Sequence edits in a minibinder against a Paenibacillus HEPN domain-containing protein

The target was a HEPN domain-containing protein from Paenibacillus.

Target sequence: MVEIKERLLVLKMHEDVCYSICLYMLQCETMACEAAKAALYNLMKCDSFFVEDSHTKSILLRKESMKCALQLVKLKS

Starting binder sequence: SSKLEIVVKQILVVIANPNLSKAEKREAIRKLVKPLQAQGLEVLARHPGLTEAQKQEIRNQEPIQVEEFVDIVEEELM

Modelled complex:
């Protein structure tokens, strides 16, 4: 299992991309920040994310970002 | 209200249409989400927290991102 300190470093590397994906979809900085925080929180708990290669990490990051943005809109509608 | 919220309302109308096959629904949804990504790139260009390399990578993956979003919409709404 990947140590918590290493997980935080990996997620810090991906945080700007996660935010940019959420900003794309939501076109609102406040909502994008909220969705990105949710996505990073979920990925922090996803053991497989941290052991996957860079390509698979990118796919998982993008999917979780899009999912959280969509879920945020679903909850508010 | 967010632009995604507006697009989701339009997607729900597509999903509810009994005259469309699943493939036709996916194509209609694709047409609805593609302009959202184009508008999002405009917002992204104004964001100071992203490097130009990060912005360019997102632009290069736009077609893949559209298909991934359609897949997620199918999973979450259909």
């Amino acid at each position: 299992m990947v140590e918590i300190k290493e997980r935080l470093l990996v997620l810090k590397m991906h945080e700007d991309v996660c935010y940019s994906i959420c900003l794309y979809m939501l076109q609102c900085e406040t909502m994008a920040c909220e969705a990105a925080k949710a996505a990073l929180y979920n990925l922090m708990k996803c053991d497989s994310f941290f052991v996957e290669d860079s390509h698979t990490k990118s796919i998982l990051l993008r999917k979780e970002s899009m999912k959280c943005a969509l879920q945020l809109v679903k909850l508010k509608s | 209200s967010s632009k995604l919220e507006i697009v989701v309302k339009q997607i729900l109308v597509v999903i509810a249409n009994p005259n469309l096959s699943k493939a036709e629904k996916r194509e209609a949804i694709r047409k609805l989400v593609k302009p959202l990504q184009a508008q999002g790139l405009e917002v992204l260009a104004r964001h100071p927290g992203l490097t130009e390399a990060q912005k360019q990578e997102i632009r290069n993956q736009e077609p893949i991102q559209v298909e991934e979003f359609v897949d997620i919409v199918e999973e979450e709404l259909m």

All structures and outcomes reflect how a computational model saw the interface, and none was measured in a laboratory.

The first trial, E76P in the binder's third helix, was predicted to be severely damaging. The glutamate had rested against target K67 and L70, whereas the variant could not be placed reliably. Proline lacks a backbone amide hydrogen and may have distorted the helix as well as removing those contacts.

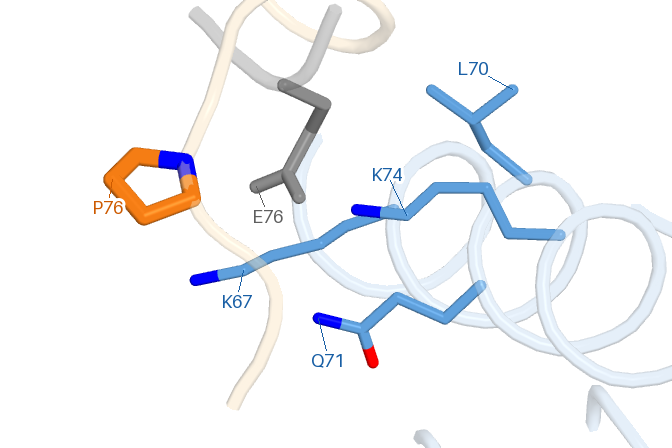
E76P, overlaid on the earlier pose, with the old side chain gray, the new one orange and target K67, L70, Q71 and K74 blue. Each close-up shows one of several predicted models, with close polar atoms joined by dashes; the description keeps to bonds found in a majority of the models.

With I72M in trial 2, the modelled interface deteriorated. This third-helix isoleucine had lain against target K63, M66 and K67, and no dependable binding arrangement emerged without it. A compact, branched side chain may fit there better than flexible methionine.

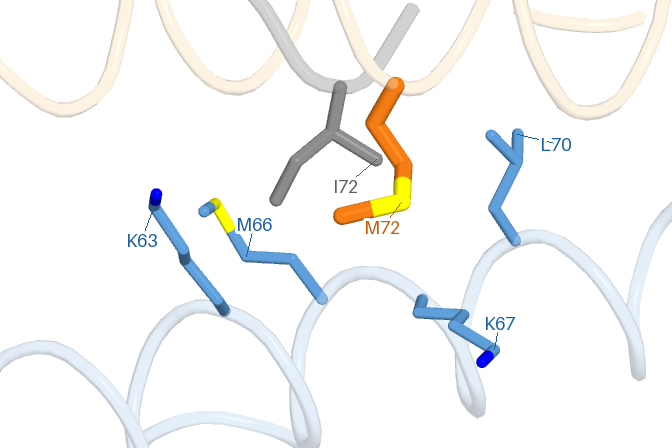
I72M beside target K63, M66, K67 and L70.

Trial 3, L77A near the end of the same helix, was expected to hurt. Leucine had contacted target K74, and the variant's placement was uncertain. Alanine was probably too short to cover the lysine's hydrocarbon stem.

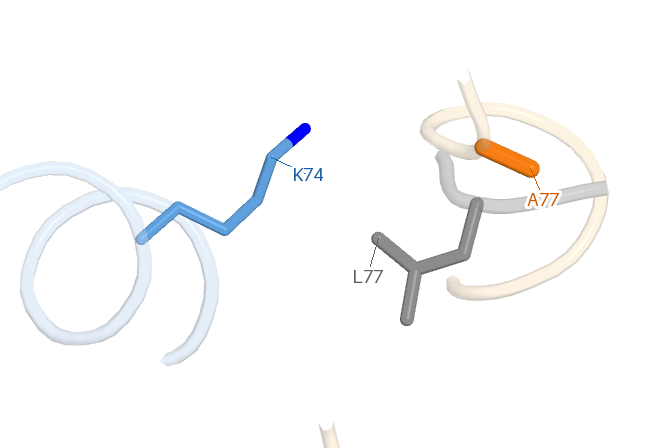
L77A beside target K74.

In trial 4, F69D was predicted to do severe damage. The third-helix phenylalanine had packed against target M25 and M66, and the variant yielded no reliable complex. Placing a charge against two nonpolar methionines was likely costly.

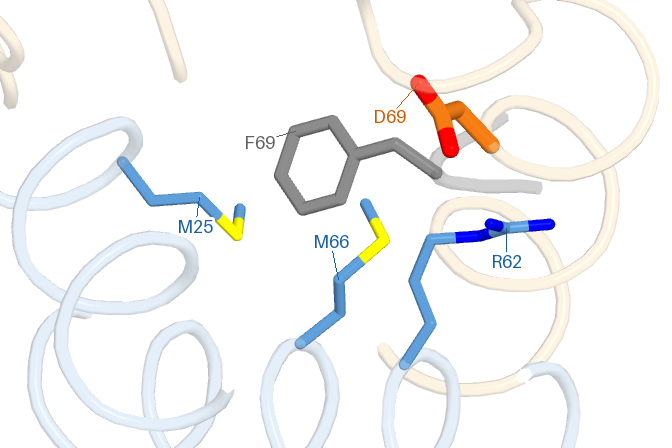
F69D with target M25, R62 and M66.

F69M, in trial 5, left the modelled interface about as good as before and was not kept. Methionine only grazed target M66, yet fared much better than aspartate, suggesting that nonpolar character mattered more here than the ring itself.

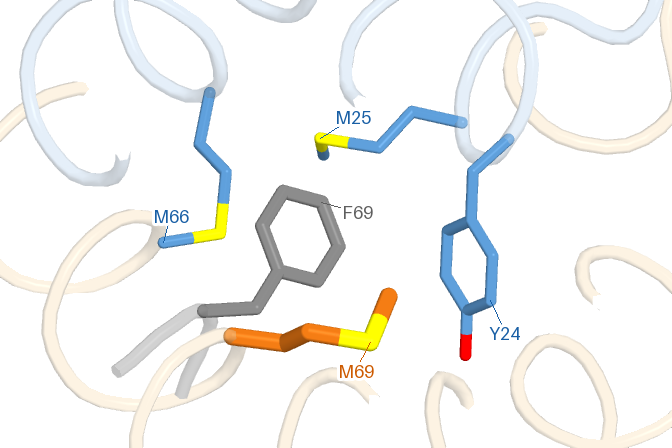
F69M with target Y24, M25 and M66.

Trial 6 introduced Q39S into the second helix, an edit predicted to be tolerated. A marginal contact with target Q27 became a hydrogen bond. Binder P63 and I64 gained packing against target Y24, and I64 also met target M25, while binder Q65 and E76 lost contact with target R62 and L70, respectively. Gains and losses may have cancelled, and the edit was dropped.

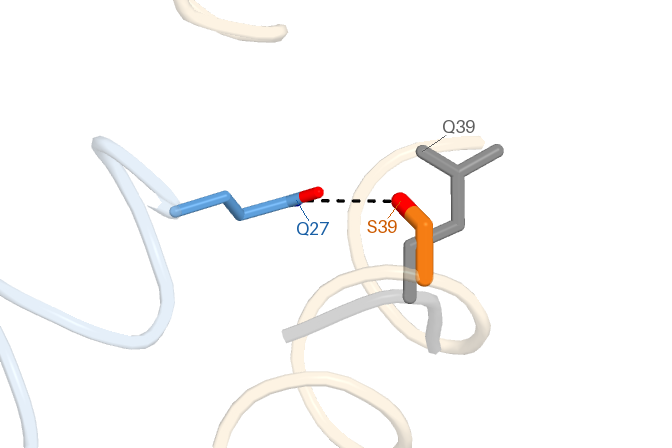
Q39S beside target Q27.

I58V, in trial 7, was expected to make little difference. The smaller third-helix residue lay against target V17 and S20 instead of Y24, while binder S2 reached target L26 and binder Q54 hydrogen-bonded to target D16. The rearrangement brought no clear benefit, so the starting design remained the parent sequence.

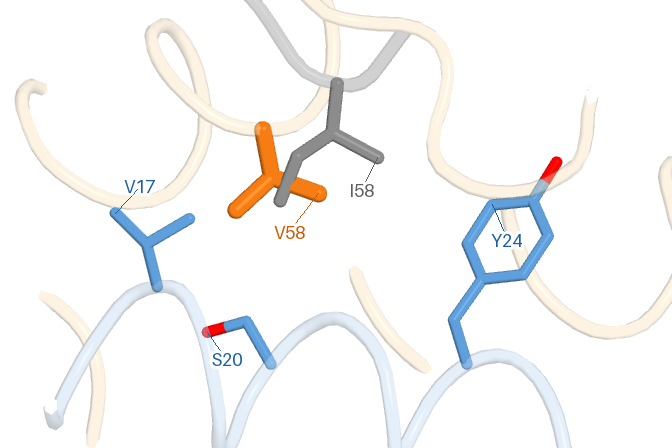
I58V with target V17, S20 and Y24.

In trial 8, Q65W improved the modelled interface. Tryptophan preserved the third-helix glutamine's contacts with target R62 and M66 and extended to I21 and Y24. Its broad ring plausibly covered nonpolar surface between these helical stretches of the target that glutamine had left exposed. This variant became the parent sequence.

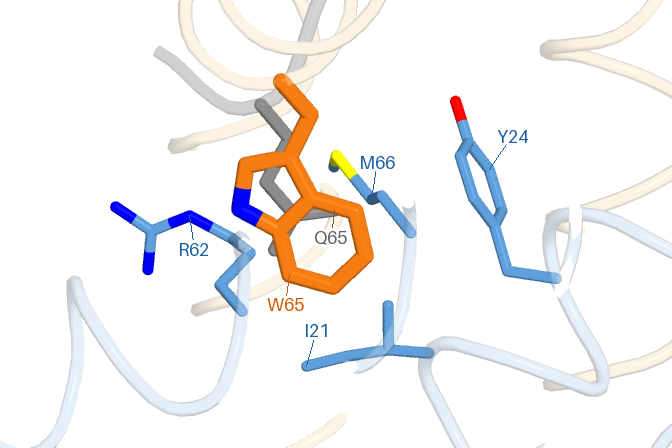
Q65W among target I21, Y24, R62 and M66.

Trial 9, H47K in the loop after the second helix, was predicted to be advantageous. Histidine had leaned on target Y19 and L23, whereas lysine found no consistent partner at this stage. Binder V43 and L44 also lost packing against target L23 and S20, respectively. The contacts did not explain the gain, but H47K joined Q65W in the parent sequence.

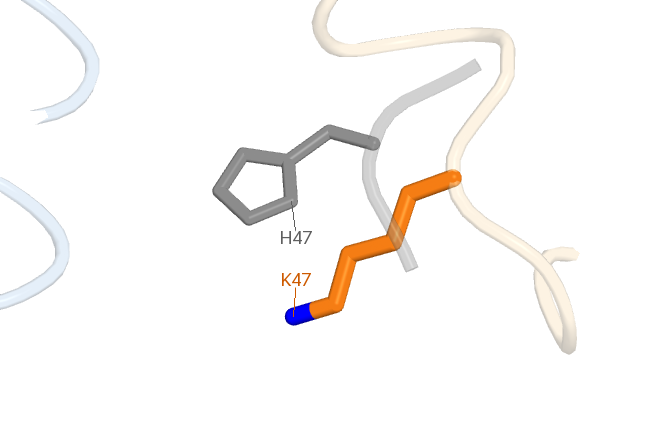
H47K, with the old binder overlaid on the new pose and no target residue near enough to draw.

L12R, a first-helix edit in trial 10, was expected to help. Leucine had made no lasting contact, while arginine brushed target K74 and S77, and binder E76 gained a salt bridge to target K74. The benefit may therefore have been indirect. The parent sequence became L12R/H47K/Q65W.

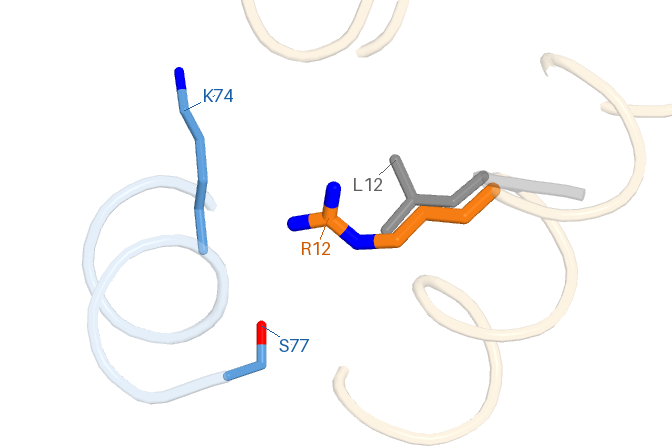
L12R beside target K74 and S77.

With Q61K in trial 11, the modelled interface deteriorated sharply. This third-helix glutamine had hydrogen-bonded to target R62 in the starting design, but had no persistent contact in the parent sequence, and lysine made none either. Binder K3 lost its backbone hydrogen bond to target Q27. Repulsion from target R62 was possible, although local contacts did not account for so large an effect.

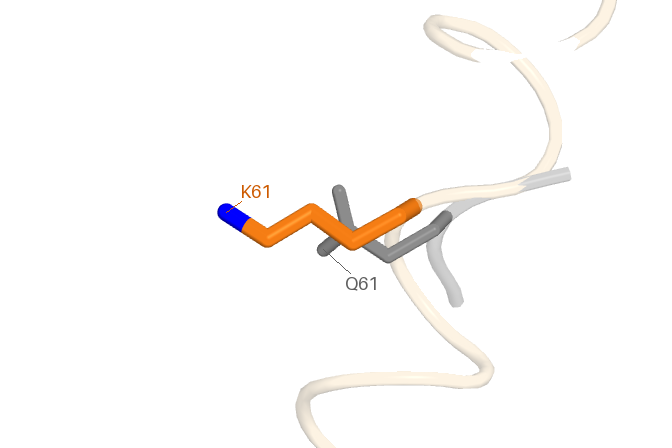
Q61K, with no target residue close enough to show.

Trial 12, E76Q, was predicted to be damaging. Glutamine retained the packing against target K67 and L70 and the backbone hydrogen bond to K74, but lost the K74 salt bridge and the contacts with target Q71. Binder Q37 and W65 also lost their contacts with target Y24. Since the two side chains are similar in size, the result pointed to a role for the negative charge.

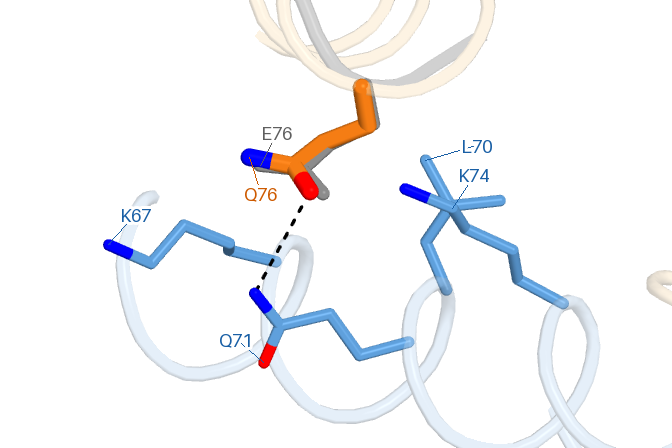
E76Q with target K67, L70, Q71 and K74.

In trial 13, L44D in the second helix was expected to hurt badly. Leucine had only skimmed target S20 and Y24. Aspartate held no stable contact, and the backbone hydrogen bond between binder K3 and target Q27 disappeared. Such light contacts hardly explained the loss, and aspartate may instead have destabilized the binder's helix.

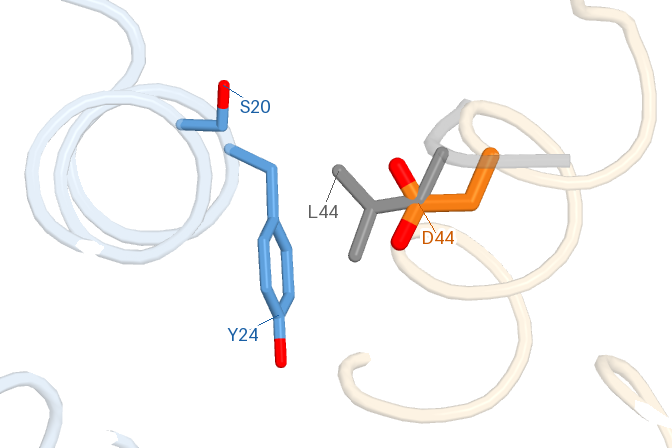
L44D beside target S20 and Y24.

W65E, in trial 14, caused a large deterioration of the modelled interface. Glutamate kept none of tryptophan's contacts with target I21, Y24, R62 and M66. Although an acid might have paired with the arginine, this site appeared to favor nonpolar bulk.

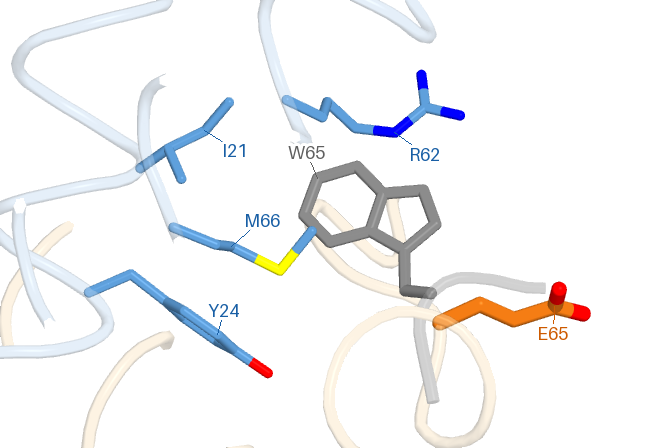
W65E among target I21, Y24, R62 and M66.

Trial 15 tested E68D in the third helix, which was predicted to be damaging. Aspartate preserved the salt bridge to target R62 and the packing against K63, and added a salt bridge to that lysine. The contacts thus offered no explanation, although aspartate's lower helix propensity may have contributed.

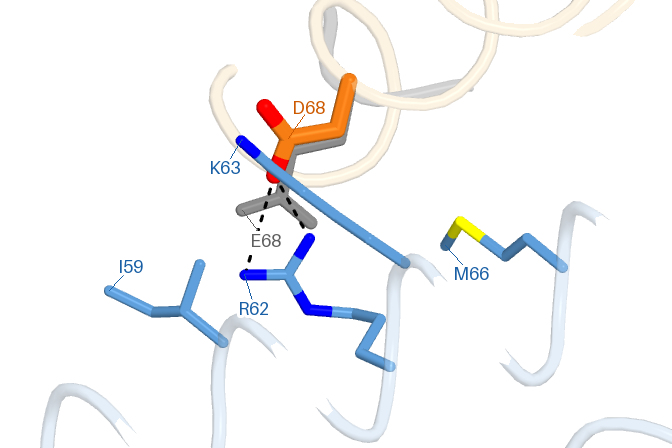
E68D with target I59, R62, K63 and M66.

E76S, in trial 16, was expected to hurt. Serine hydrogen-bonded to target K74 and kept the backbone bond, but gave up the salt bridge and the packing against target K67, L70 and Q71. As with glutamine, hydrogen bonding apparently could not replace a long, charged side chain.

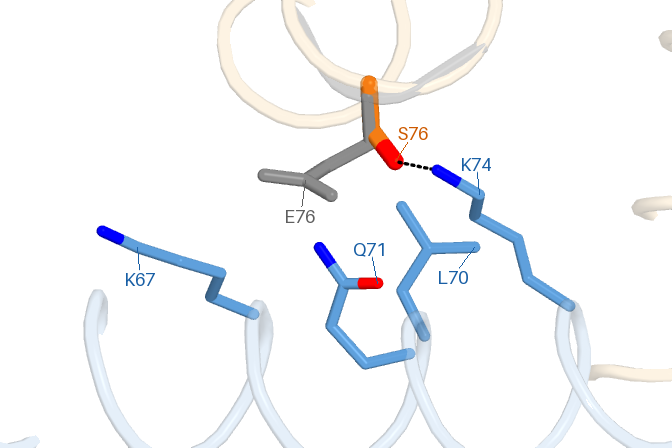
E76S with target K67, L70, Q71 and K74.

In trial 17, F69K was predicted to be highly damaging. Phenylalanine had sat against target M25, M66 and L70 in the parent sequence, and the variant had no well-defined position on the target. Together with the aspartate and methionine results, this suggested a hydrophobic site that disfavored charge of either sign.

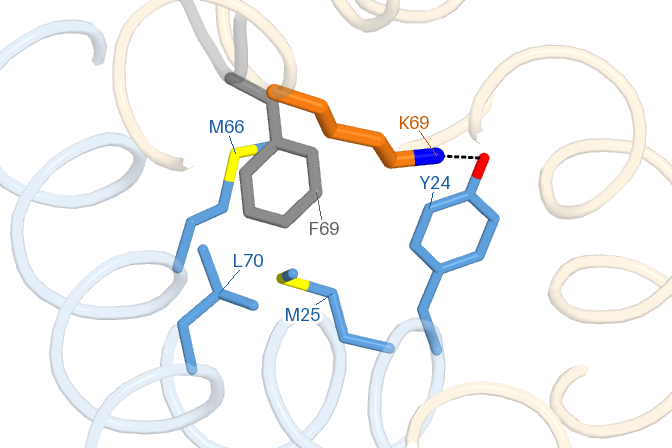
F69K with target Y24, M25, M66 and L70.

No edit after trial 10 was retained, leaving L12R/H47K/Q65W as the best design. Its interface was modelled with confidence and predicted to be far better than that of the starting design.

Final binder sequence: SSKLEIVVKQIRVVIANPNLSKAEKREAIRKLVKPLQAQGLEVLARKPGLTEAQKQEIRNQEPIWVEEFVDIVEEELM

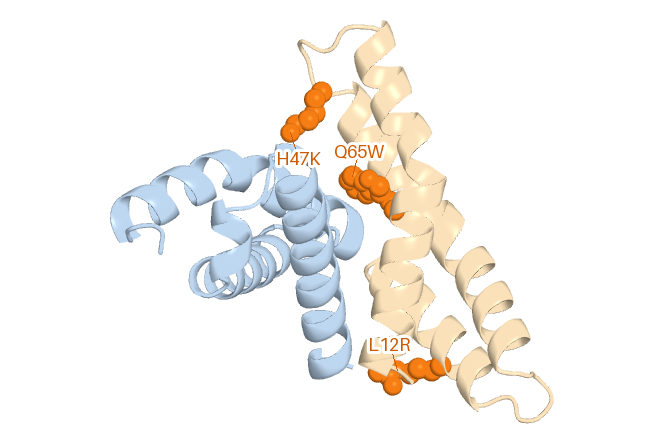
The final complex, with the target pale blue, the binder pale orange and the L12R/H47K/Q65W side chains as orange spheres.

Overall, the predictions favored a binder whose third helix laid hydrophobic side chains on the target and flanked them with glutamates. The preferred residues were tryptophan at 65, spanning target I21, Y24, R62 and M66; a large nonpolar residue at 69, against target M25, M66 and L70; branched isoleucine at 72; and leucine at 77. Binder E68 and E76 paired with target R62 and K74, respectively, and outperformed every replacement tried. Binder S2, K3, L4, E5 and V8 formed a second patch around target M25 to Q27, A69 and V73, with binder L36 and Q37 meeting target M25 and Y24, but none of these positions was varied.

At the edges, the predictions favored arginine at binder position 12 and lysine at 47, which hydrogen-bonded to target S20 in the final model. They argued against charge at 69, acids at 44 and 65, lysine at 61 and proline at 76, and against assuming that an added hydrogen bond or salt bridge must make a better design.